The target is a GTPase from Oxalicibacterium faecigallinarum, or possibly one domain of it.

Target sequence: MIPTTLVTGSSSFHRDTAILSQLDPALHTAIILEGLSDGRDVFPSPDVSRIQLHRIAAGCMCCTGNLVMRVTLNRLLRSKPDRLFISVANDLHLAQLRDVLMAPPYDQYLNLTDDLRLP

The site combines helical residues (Phe13, His14, Thr17, Leu20 to Gln22, Pro46 and Asp47) with loop residues (Leu23, Pro25, Ala26 and Asp41 to Pro44). The binder is a 117-residue nanobody, numbered sequentially along its chain rather than by an antibody scheme.

Starting nanobody: EVQLVESGGGLVQPGGSLRLSCVGSGRLEDLVYVGWYRQAPGQEPEFLARIFNTGKTKYADSVKGRFTISRDLAKSTVYLQMDYLKPEDTAVYYCNALDEETERHAWGQGTQVTVSS

Backbone model:
Amino acid sequence: MIPTTLVTGSSSFHRDTAILSQLDPALHTAIILEGLSDGRDVFPSPDVSRIQLHRIAAGCMCCTGNLVMRVTLNRLLRSKPDRLFISVANDLHLAQLRDVLMAPPYDQYLNLTDDLRLP
Amino acid sequence: EVQLVESGGGLVQPGGSLRLSCVGSGRLEDLVYVGWYRQAPGQEPEFLARIFNTGKTKYADSVKGRFTISRDLAKSTVYLQMDYLKPEDTAVYYCNALDEETERHAWGQGTQVTVSS
């Protein structure tokens, strides 16, 4: 089971730096980021070889029964990452997202940890 | 924006030690982290170690147990102690930081470390 942490609150920059501080360089880590890149990349280029980044457009994480999230999860699970972080831009639909992650088929692969809630 | 200056590189025999210094122009507490990378000719840059403003450290497996990152907040300096050096440690060593205010990376100019008999 893949330890999976939802990261919420603050800015995208602070959520990214919180994820970076939690990374284990020995592990293959998948990260799902809500929002488009603004050209400010917290994850230095040399680190990227152990990191699998997926970006989902703002607001698309909860749209259409979480379709974009489900497609993204299905793709990243094929690579069998050791760790998963999901950075969420706002928490309006966090309960819905949590329900998806805890339901079949993802409940067989993912182990939700305590959320990383930033002030 | 923060400026970083590395020093302490040089020529050392296999099995020897070096201590690299990275002096920052501002307070280290205002940086998300300070870290060390290296690049040998014709190779991709390699992450070595990082120390966060919280004091938390992270190391690459390739140097764990041989390299130690530390800091002196009063001197605005981050150190990389390198022990049991091997010829494959030969590279240019770069200090880098993530500046919380500008949200941009800063890089030093690099210092050469050469390990050979």

All structures and binding outcomes here are computed, not measured. Each step makes substitutions in the parent sequence, the best nanobody so far, and is compared with it.

Step 1. The binder's Val32, in CDR1, rests against target Phe13 and Thr17. Does p.Val32Thr weaken the interaction?

Prediction: Yes, greatly, and no reliable binding arrangement emerges. Threonine is about the size of valine but swaps a methyl for a hydroxyl, which probably suits the surface of Phe13 poorly.

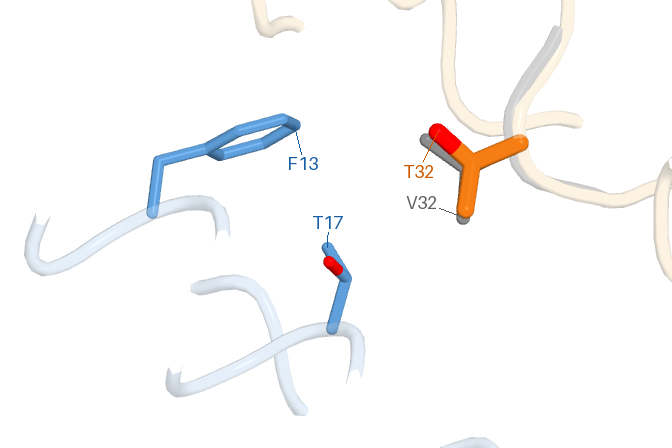
p.Val32Thr overlaid on the parent's pose near Phe13 and Thr17, with the old side chain gray, the new one orange and target residues blue. Here and below, any dashes link polar atoms that lie close in one sampled model; a bond that most other predictions lack is treated as absent in the text.

Step 2. In the binder's CDR3, Leu98 lies against target Phe13, while Asp99 only grazes it. Which direction does binding move with p.Leu98Ile + p.Asp99Pro?

Prediction: Steeply downward, with no dependable pose. Isoleucine branches closer to the backbone and proline restricts it, so either could distort the loop.

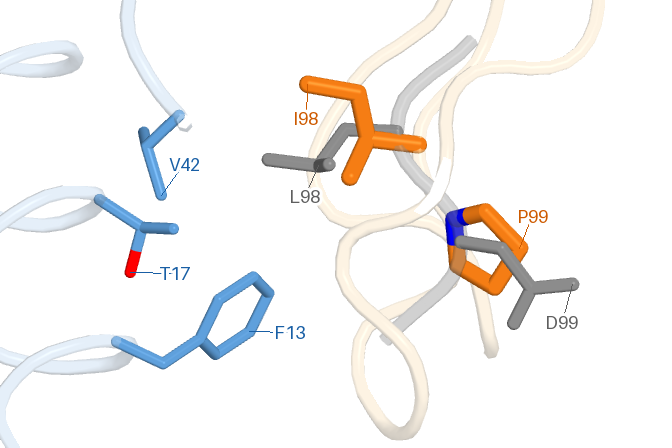
p.Leu98Ile + p.Asp99Pro overlaid on the parent's pose near target Phe13, Thr17 and Val42.

Step 3. Binder Glu103, in CDR3, touches target Phe13 and Arg40 and forms a salt bridge with the arginine. Claim: p.Glu103Trp improves predicted binding. Agree or disagree?

Prediction: Disagree; it binds far worse and cannot be placed with confidence. Tryptophan removes the negative charge beside Arg40 and adds bulk, and either may matter.

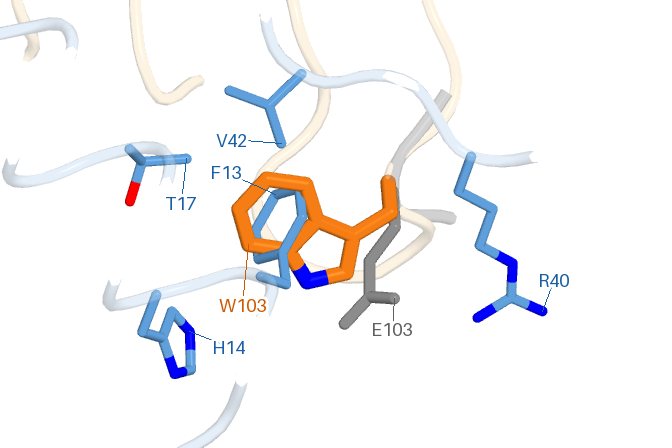
p.Glu103Trp overlaid on the parent's pose near target Phe13, His14 and Arg40.

Step 4. The binder's Phe52, in CDR2, covers target Leu20 and Ser21, and its Glu103 meets Phe13 and Arg40. Does p.Phe52Ser + p.Glu103Phe weaken the interaction?

Prediction: Yes, severely, leaving the pose uncertain. The binder gives up both a ring over Leu20 and a charge near Arg40, and their costs cannot be separated.

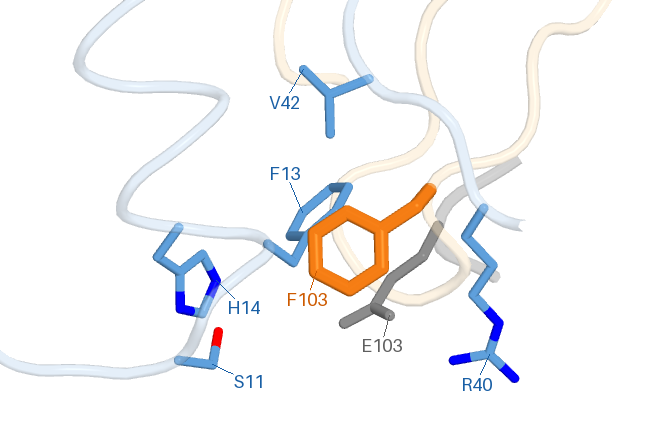
p.Glu103Phe overlaid on the parent's pose near target Phe13, Arg40 and Val42.

Step 5. Binder Glu103 lies on target Phe13 and pairs with Arg40. Which direction does binding move with p.Glu103Leu?

Prediction: Sharply downward, without a credible pose. Leucine is much nearer glutamate's size, so excess bulk is unlikely to explain all the losses here.

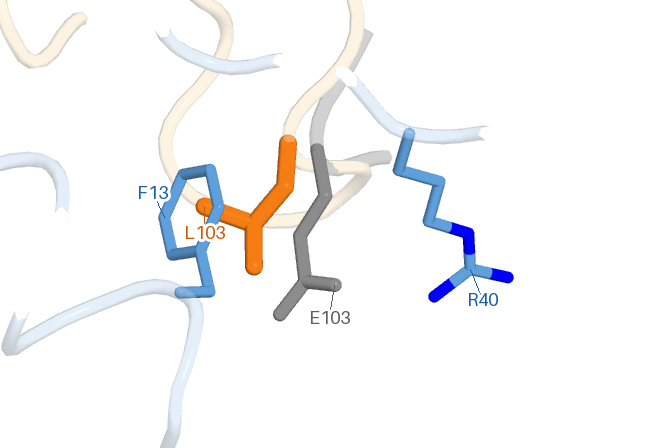
p.Glu103Leu overlaid on the parent's pose near target Phe13 and Arg40.

Step 6. The binder's Lys58, in CDR2, hydrogen bonds to the backbone of target Leu23. Claim: p.Lys58Val improves predicted binding. Agree or disagree?

Prediction: Agree, it binds better, and this variant becomes the parent sequence. Val58 gives up the hydrogen bond and settles against target Pro25. A compact nonpolar group on the proline ring plausibly offers more than a flexible lysine whose hydrogen bond competes with water.

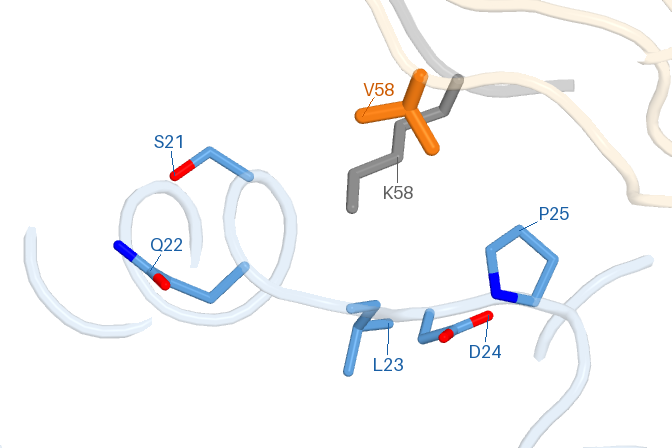
p.Lys58Val beside target Leu23, Asp24 and Pro25.

Step 7. Binder Tyr33, in CDR1, contacts target Leu20. Binder His105, in CDR3, hydrogen bonds to the backbone of target Asp41 and Val42 and leans on Val42 and Pro44. Does p.Tyr33Phe + p.His105Gln weaken the interaction?

Prediction: No, the interaction tightens, and both substitutions join the parent sequence. Phe33 keeps Leu20 and also reaches Pro44, while Gln105 retains the Asp41 backbone bond and lies against Asp41 and Pro44. Dropping the hydroxyl may suit a nonpolar patch, and an amide can still bond to backbone, but neither change can be credited alone.

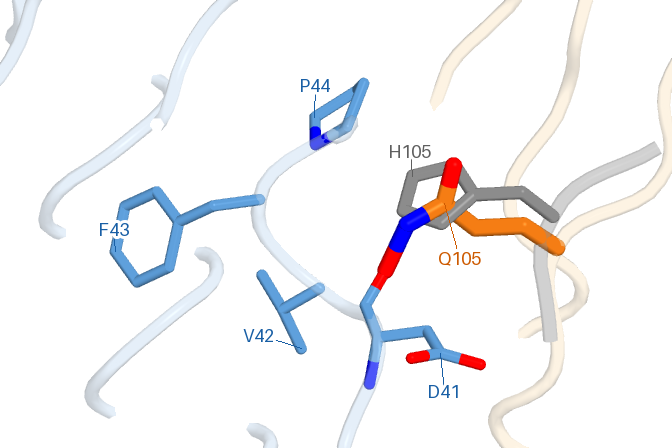
p.His105Gln beside target Asp41, Val42, Phe43 and Pro44.

Step 8. Binder Phe52 sits on target Leu20 and Ser21, while binder Gln105 bonds to the Asp41 backbone and touches Pro44. Which direction does binding move with p.Phe52Leu + p.Gln105Lys?

Prediction: Far downward, with no trustworthy pose. Leucine lacks the ring's flat face, and lysine cannot accept hydrogen bonds as an amide can. Either could be responsible.

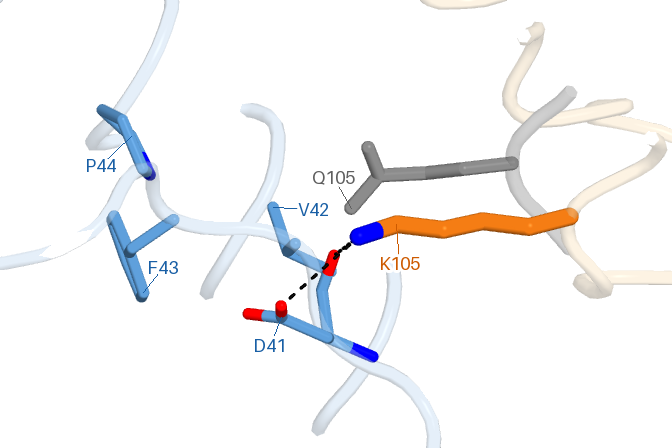
p.Gln105Lys beside target Asp41, Val42, Phe43 and Pro44.

Step 9. In the parent sequence, Glu103 still touches target Phe13 and bridges to Arg40. Claim: p.Glu103Thr improves predicted binding. Agree or disagree?

Prediction: Disagree; it binds worse, though less drastically than earlier replacements here. Thr103 keeps the Phe13 contact, and binder Glu100 gains a hydrogen bond to target His14. That bond may partly offset the lost salt bridge.

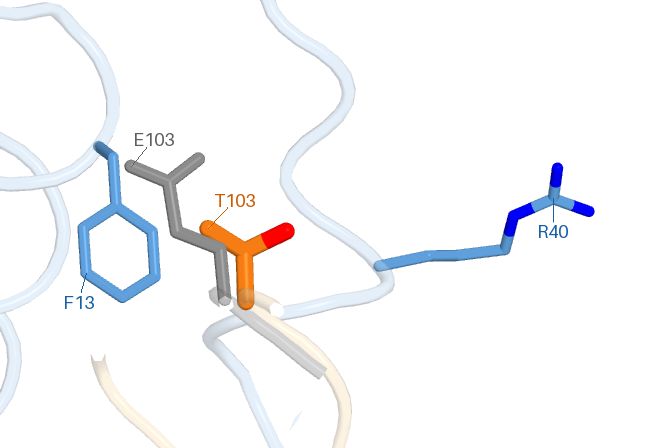
p.Glu103Thr beside target Phe13 and Arg40.

Step 10. Binder Leu98 now nestles against target Phe13 and Val42. Does p.Leu98Ser weaken the interaction?

Prediction: Yes, greatly, and no convincing pose remains. Small, polar serine probably leaves these two hydrophobic side chains poorly covered.

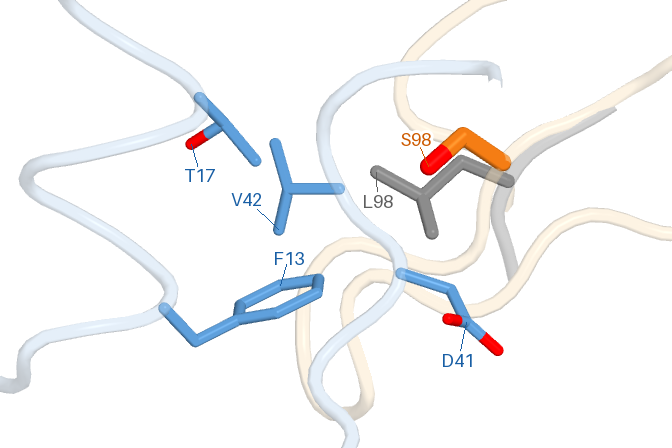
p.Leu98Ser overlaid on the parent's pose near target Phe13, Thr17 and Val42.

Step 11. The binder's Lys56, in CDR2, hydrogen bonds to the backbone of target Ser21, and its Asp99 brushes Phe13. Which direction does binding move with p.Lys56Leu + p.Asp99Val?

Prediction: Steeply downward, with the pose unresolved. Leucine's side chain cannot make the Ser21 bond, but valine might also disturb CDR3.

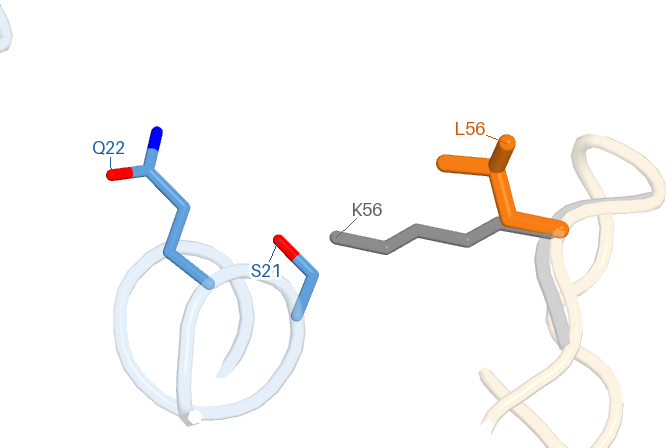
p.Lys56Leu overlaid on the parent's pose near target Ser21 and Gln22.

Step 12. Binder Arg50, in CDR2, lies along target Leu20 and forms a salt bridge with Asp47. Claim: p.Arg50Pro improves predicted binding. Agree or disagree?

Prediction: Disagree; it binds far worse and has no reliable placement. Proline removes the partner for Asp47 and may also disrupt the nanobody's strand, so charge need not be the whole explanation.

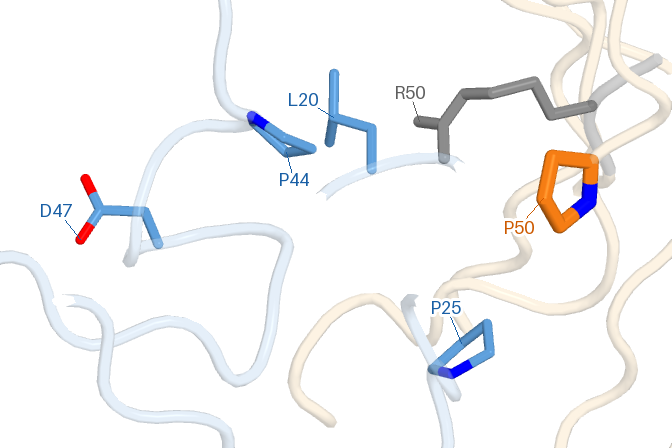
p.Arg50Pro beside target Leu20, Pro44 and Asp47.

Step 13. Binder Lys56 bonds to the backbone of target Ser21, and binder Glu103 engages Phe13 and Arg40. Does p.Lys56Tyr + p.Glu103Lys weaken the interaction?

Prediction: Yes, severely, with no dependable pose. Lys103 would bring a positive charge toward Arg40, a likely repulsion, although Tyr56 may contribute too.

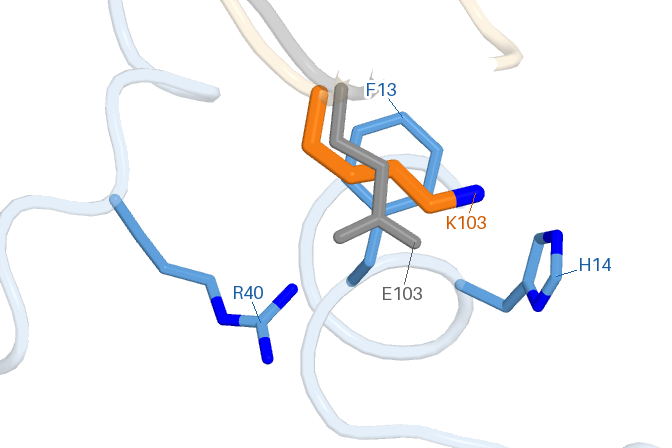
p.Glu103Lys overlaid on the parent's pose near target Phe13, His14 and Arg40.

Step 14. Binder Glu103 contacts target Phe13 and pairs with Arg40. Which direction does binding move with p.Glu103Ser?

Prediction: Far downward. Ser103 touches both Phe13 and Arg40, and binder Gln105 gains a hydrogen bond to the backbone of target Val42, but the salt bridge is gone. The contacts do not explain why serine fares so much worse than threonine.

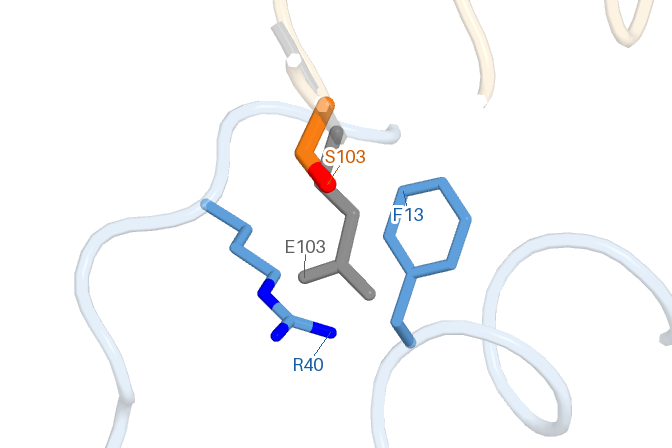
p.Glu103Ser beside target Phe13 and Arg40.

Step 15. The parent's Glu103 has the same target partners, Phe13 and Arg40. Claim: p.Glu103Ile improves predicted binding. Agree or disagree?

Prediction: Disagree; it binds far worse, with no credible pose. As with leucine, extra hydrophobic surface near Phe13 apparently cannot replace glutamate.

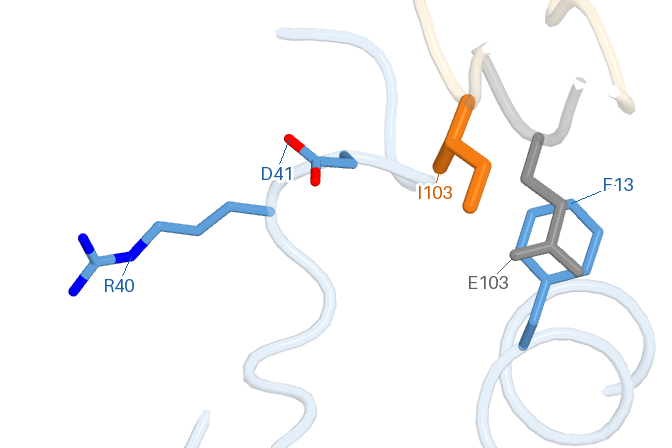
p.Glu103Ile beside target Phe13, Arg40 and Asp41.

Step 16. The binder's Tyr59, in CDR2, makes only glancing contact with target Pro25. Does p.Tyr59Phe weaken the interaction?

Prediction: No, the interaction tightens, and Phe59 enters the parent sequence. It remains just as marginal to Pro25, so the contacts do not account for the gain.

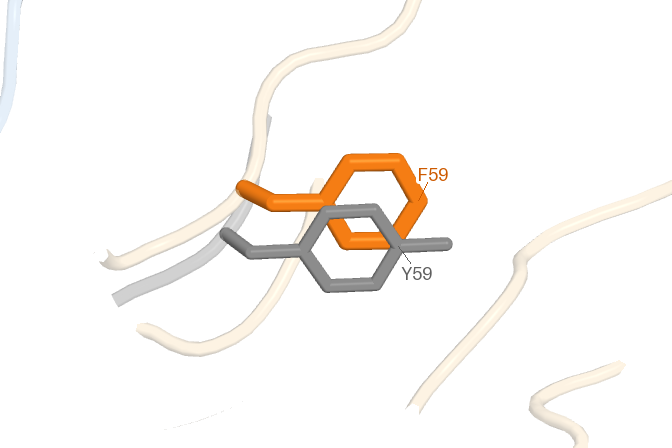
p.Tyr59Phe, with no target residue close enough to be drawn.

Step 17. Binder Phe33 rests on target Leu20 and Pro44, and binder Lys56 bonds to the Ser21 backbone. Which direction does binding move with p.Phe33Tyr + p.Lys56Gly?

Prediction: Sharply downward, leaving the pose uncertain. The starting design accommodates Tyr33, which casts suspicion on the loss of Lys56, but that change is never tested alone.

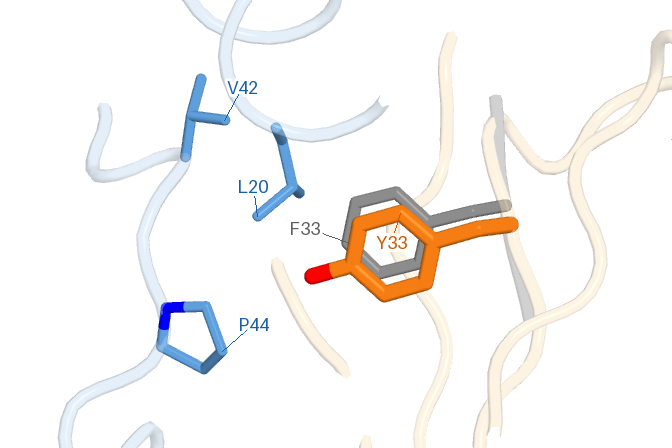
p.Phe33Tyr beside target Leu20, Val42 and Pro44.

Step 18. Binder Phe33 meets target Leu20 and Pro44. Binder Glu103 touches Phe13, though the current parent's model shows no salt bridge to Arg40. Claim: p.Phe33Trp + p.Glu103Asp improves predicted binding. Agree or disagree?

Prediction: Disagree; it binds far worse and cannot be placed reliably. Tryptophan may crowd the patch, or aspartate may be too short despite keeping the charge.

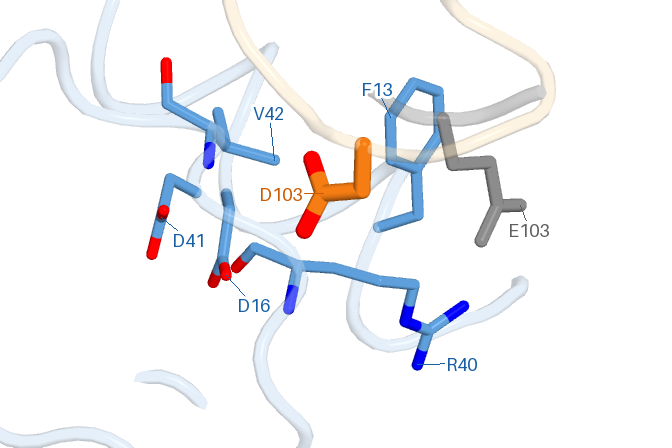
p.Glu103Asp overlaid on the parent's pose near target Phe13, Asp16 and Arg40.

Step 19. The binder's Glu100, in CDR3, just skims target Phe13 and His14. Does p.Glu100Met weaken the interaction?

Prediction: Yes, greatly. Met100 only grazes Phe13. Elsewhere, binder Phe33 loses contact with target Pro44, binder Tyr37 stops packing against Asp47, and binder Gln105 loses a hydrogen bond to the Phe43 backbone. These scattered losses suggest that Glu100 helps position the loop or the whole binder.

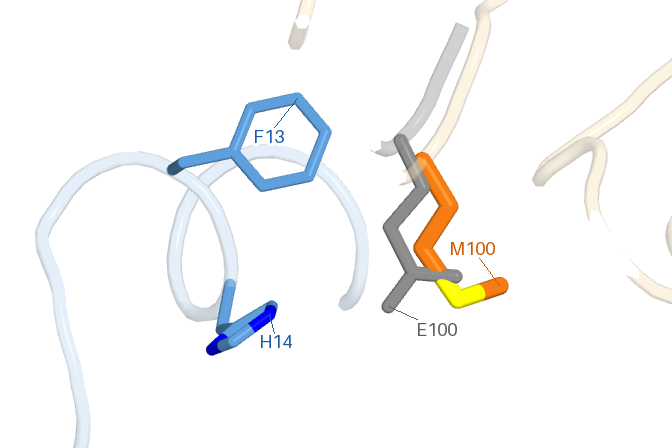
p.Glu100Met beside target Phe13 and His14.

The best design is the one from step 16, carrying p.Tyr33Phe + p.Lys58Val + p.Tyr59Phe + p.His105Gln. It is predicted to bind far better than the start, with moderate confidence in the modelled interface.

Final nanobody: EVQLVESGGGLVQPGGSLRLSCVGSGRLEDLVFVGWYRQAPGQEPEFLARIFNTGKTVFADSVKGRFTISRDLAKSTVYLQMDYLKPEDTAVYYCNALDEETERQAWGQGTQVTVSS

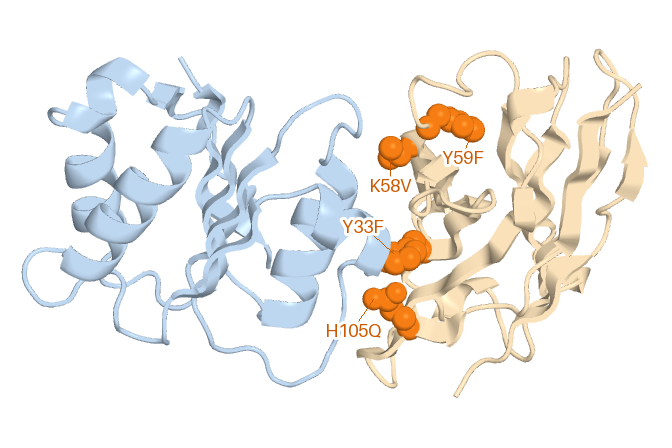
The whole final complex, with the target pale blue, the binder pale orange and side chains that differ from the start as orange spheres.

Against this target, the predictions favor close-fitting nonpolar side chains: binder Val32 and Leu98 on target Phe13, Phe33 between Leu20 and Pro44, and Val58 on Pro25. Binder Phe52 covers Leu20 and Ser21, though it is only ever changed alongside another residue. The untested framework residues Tyr37, Pro45, Phe47 and Trp107 add contacts to the target's Pro25, Pro44 and Pro46. Phenylalanine is also favored at binder position 59, for unclear reasons.

Around this packing, the models keep specific polar partners: binder Arg50 and Tyr37 for target Asp47, Lys56 for the Ser21 backbone, and Gln105 for the Asp41 and Phe43 backbone. They favor glutamate at binder positions 100 and 103, even though the first hardly touches the target and the second's salt bridge is absent from the final model. They disfavor small polar residues at 32 and 98, proline at 50, methionine at 100 and every tested replacement for Glu103.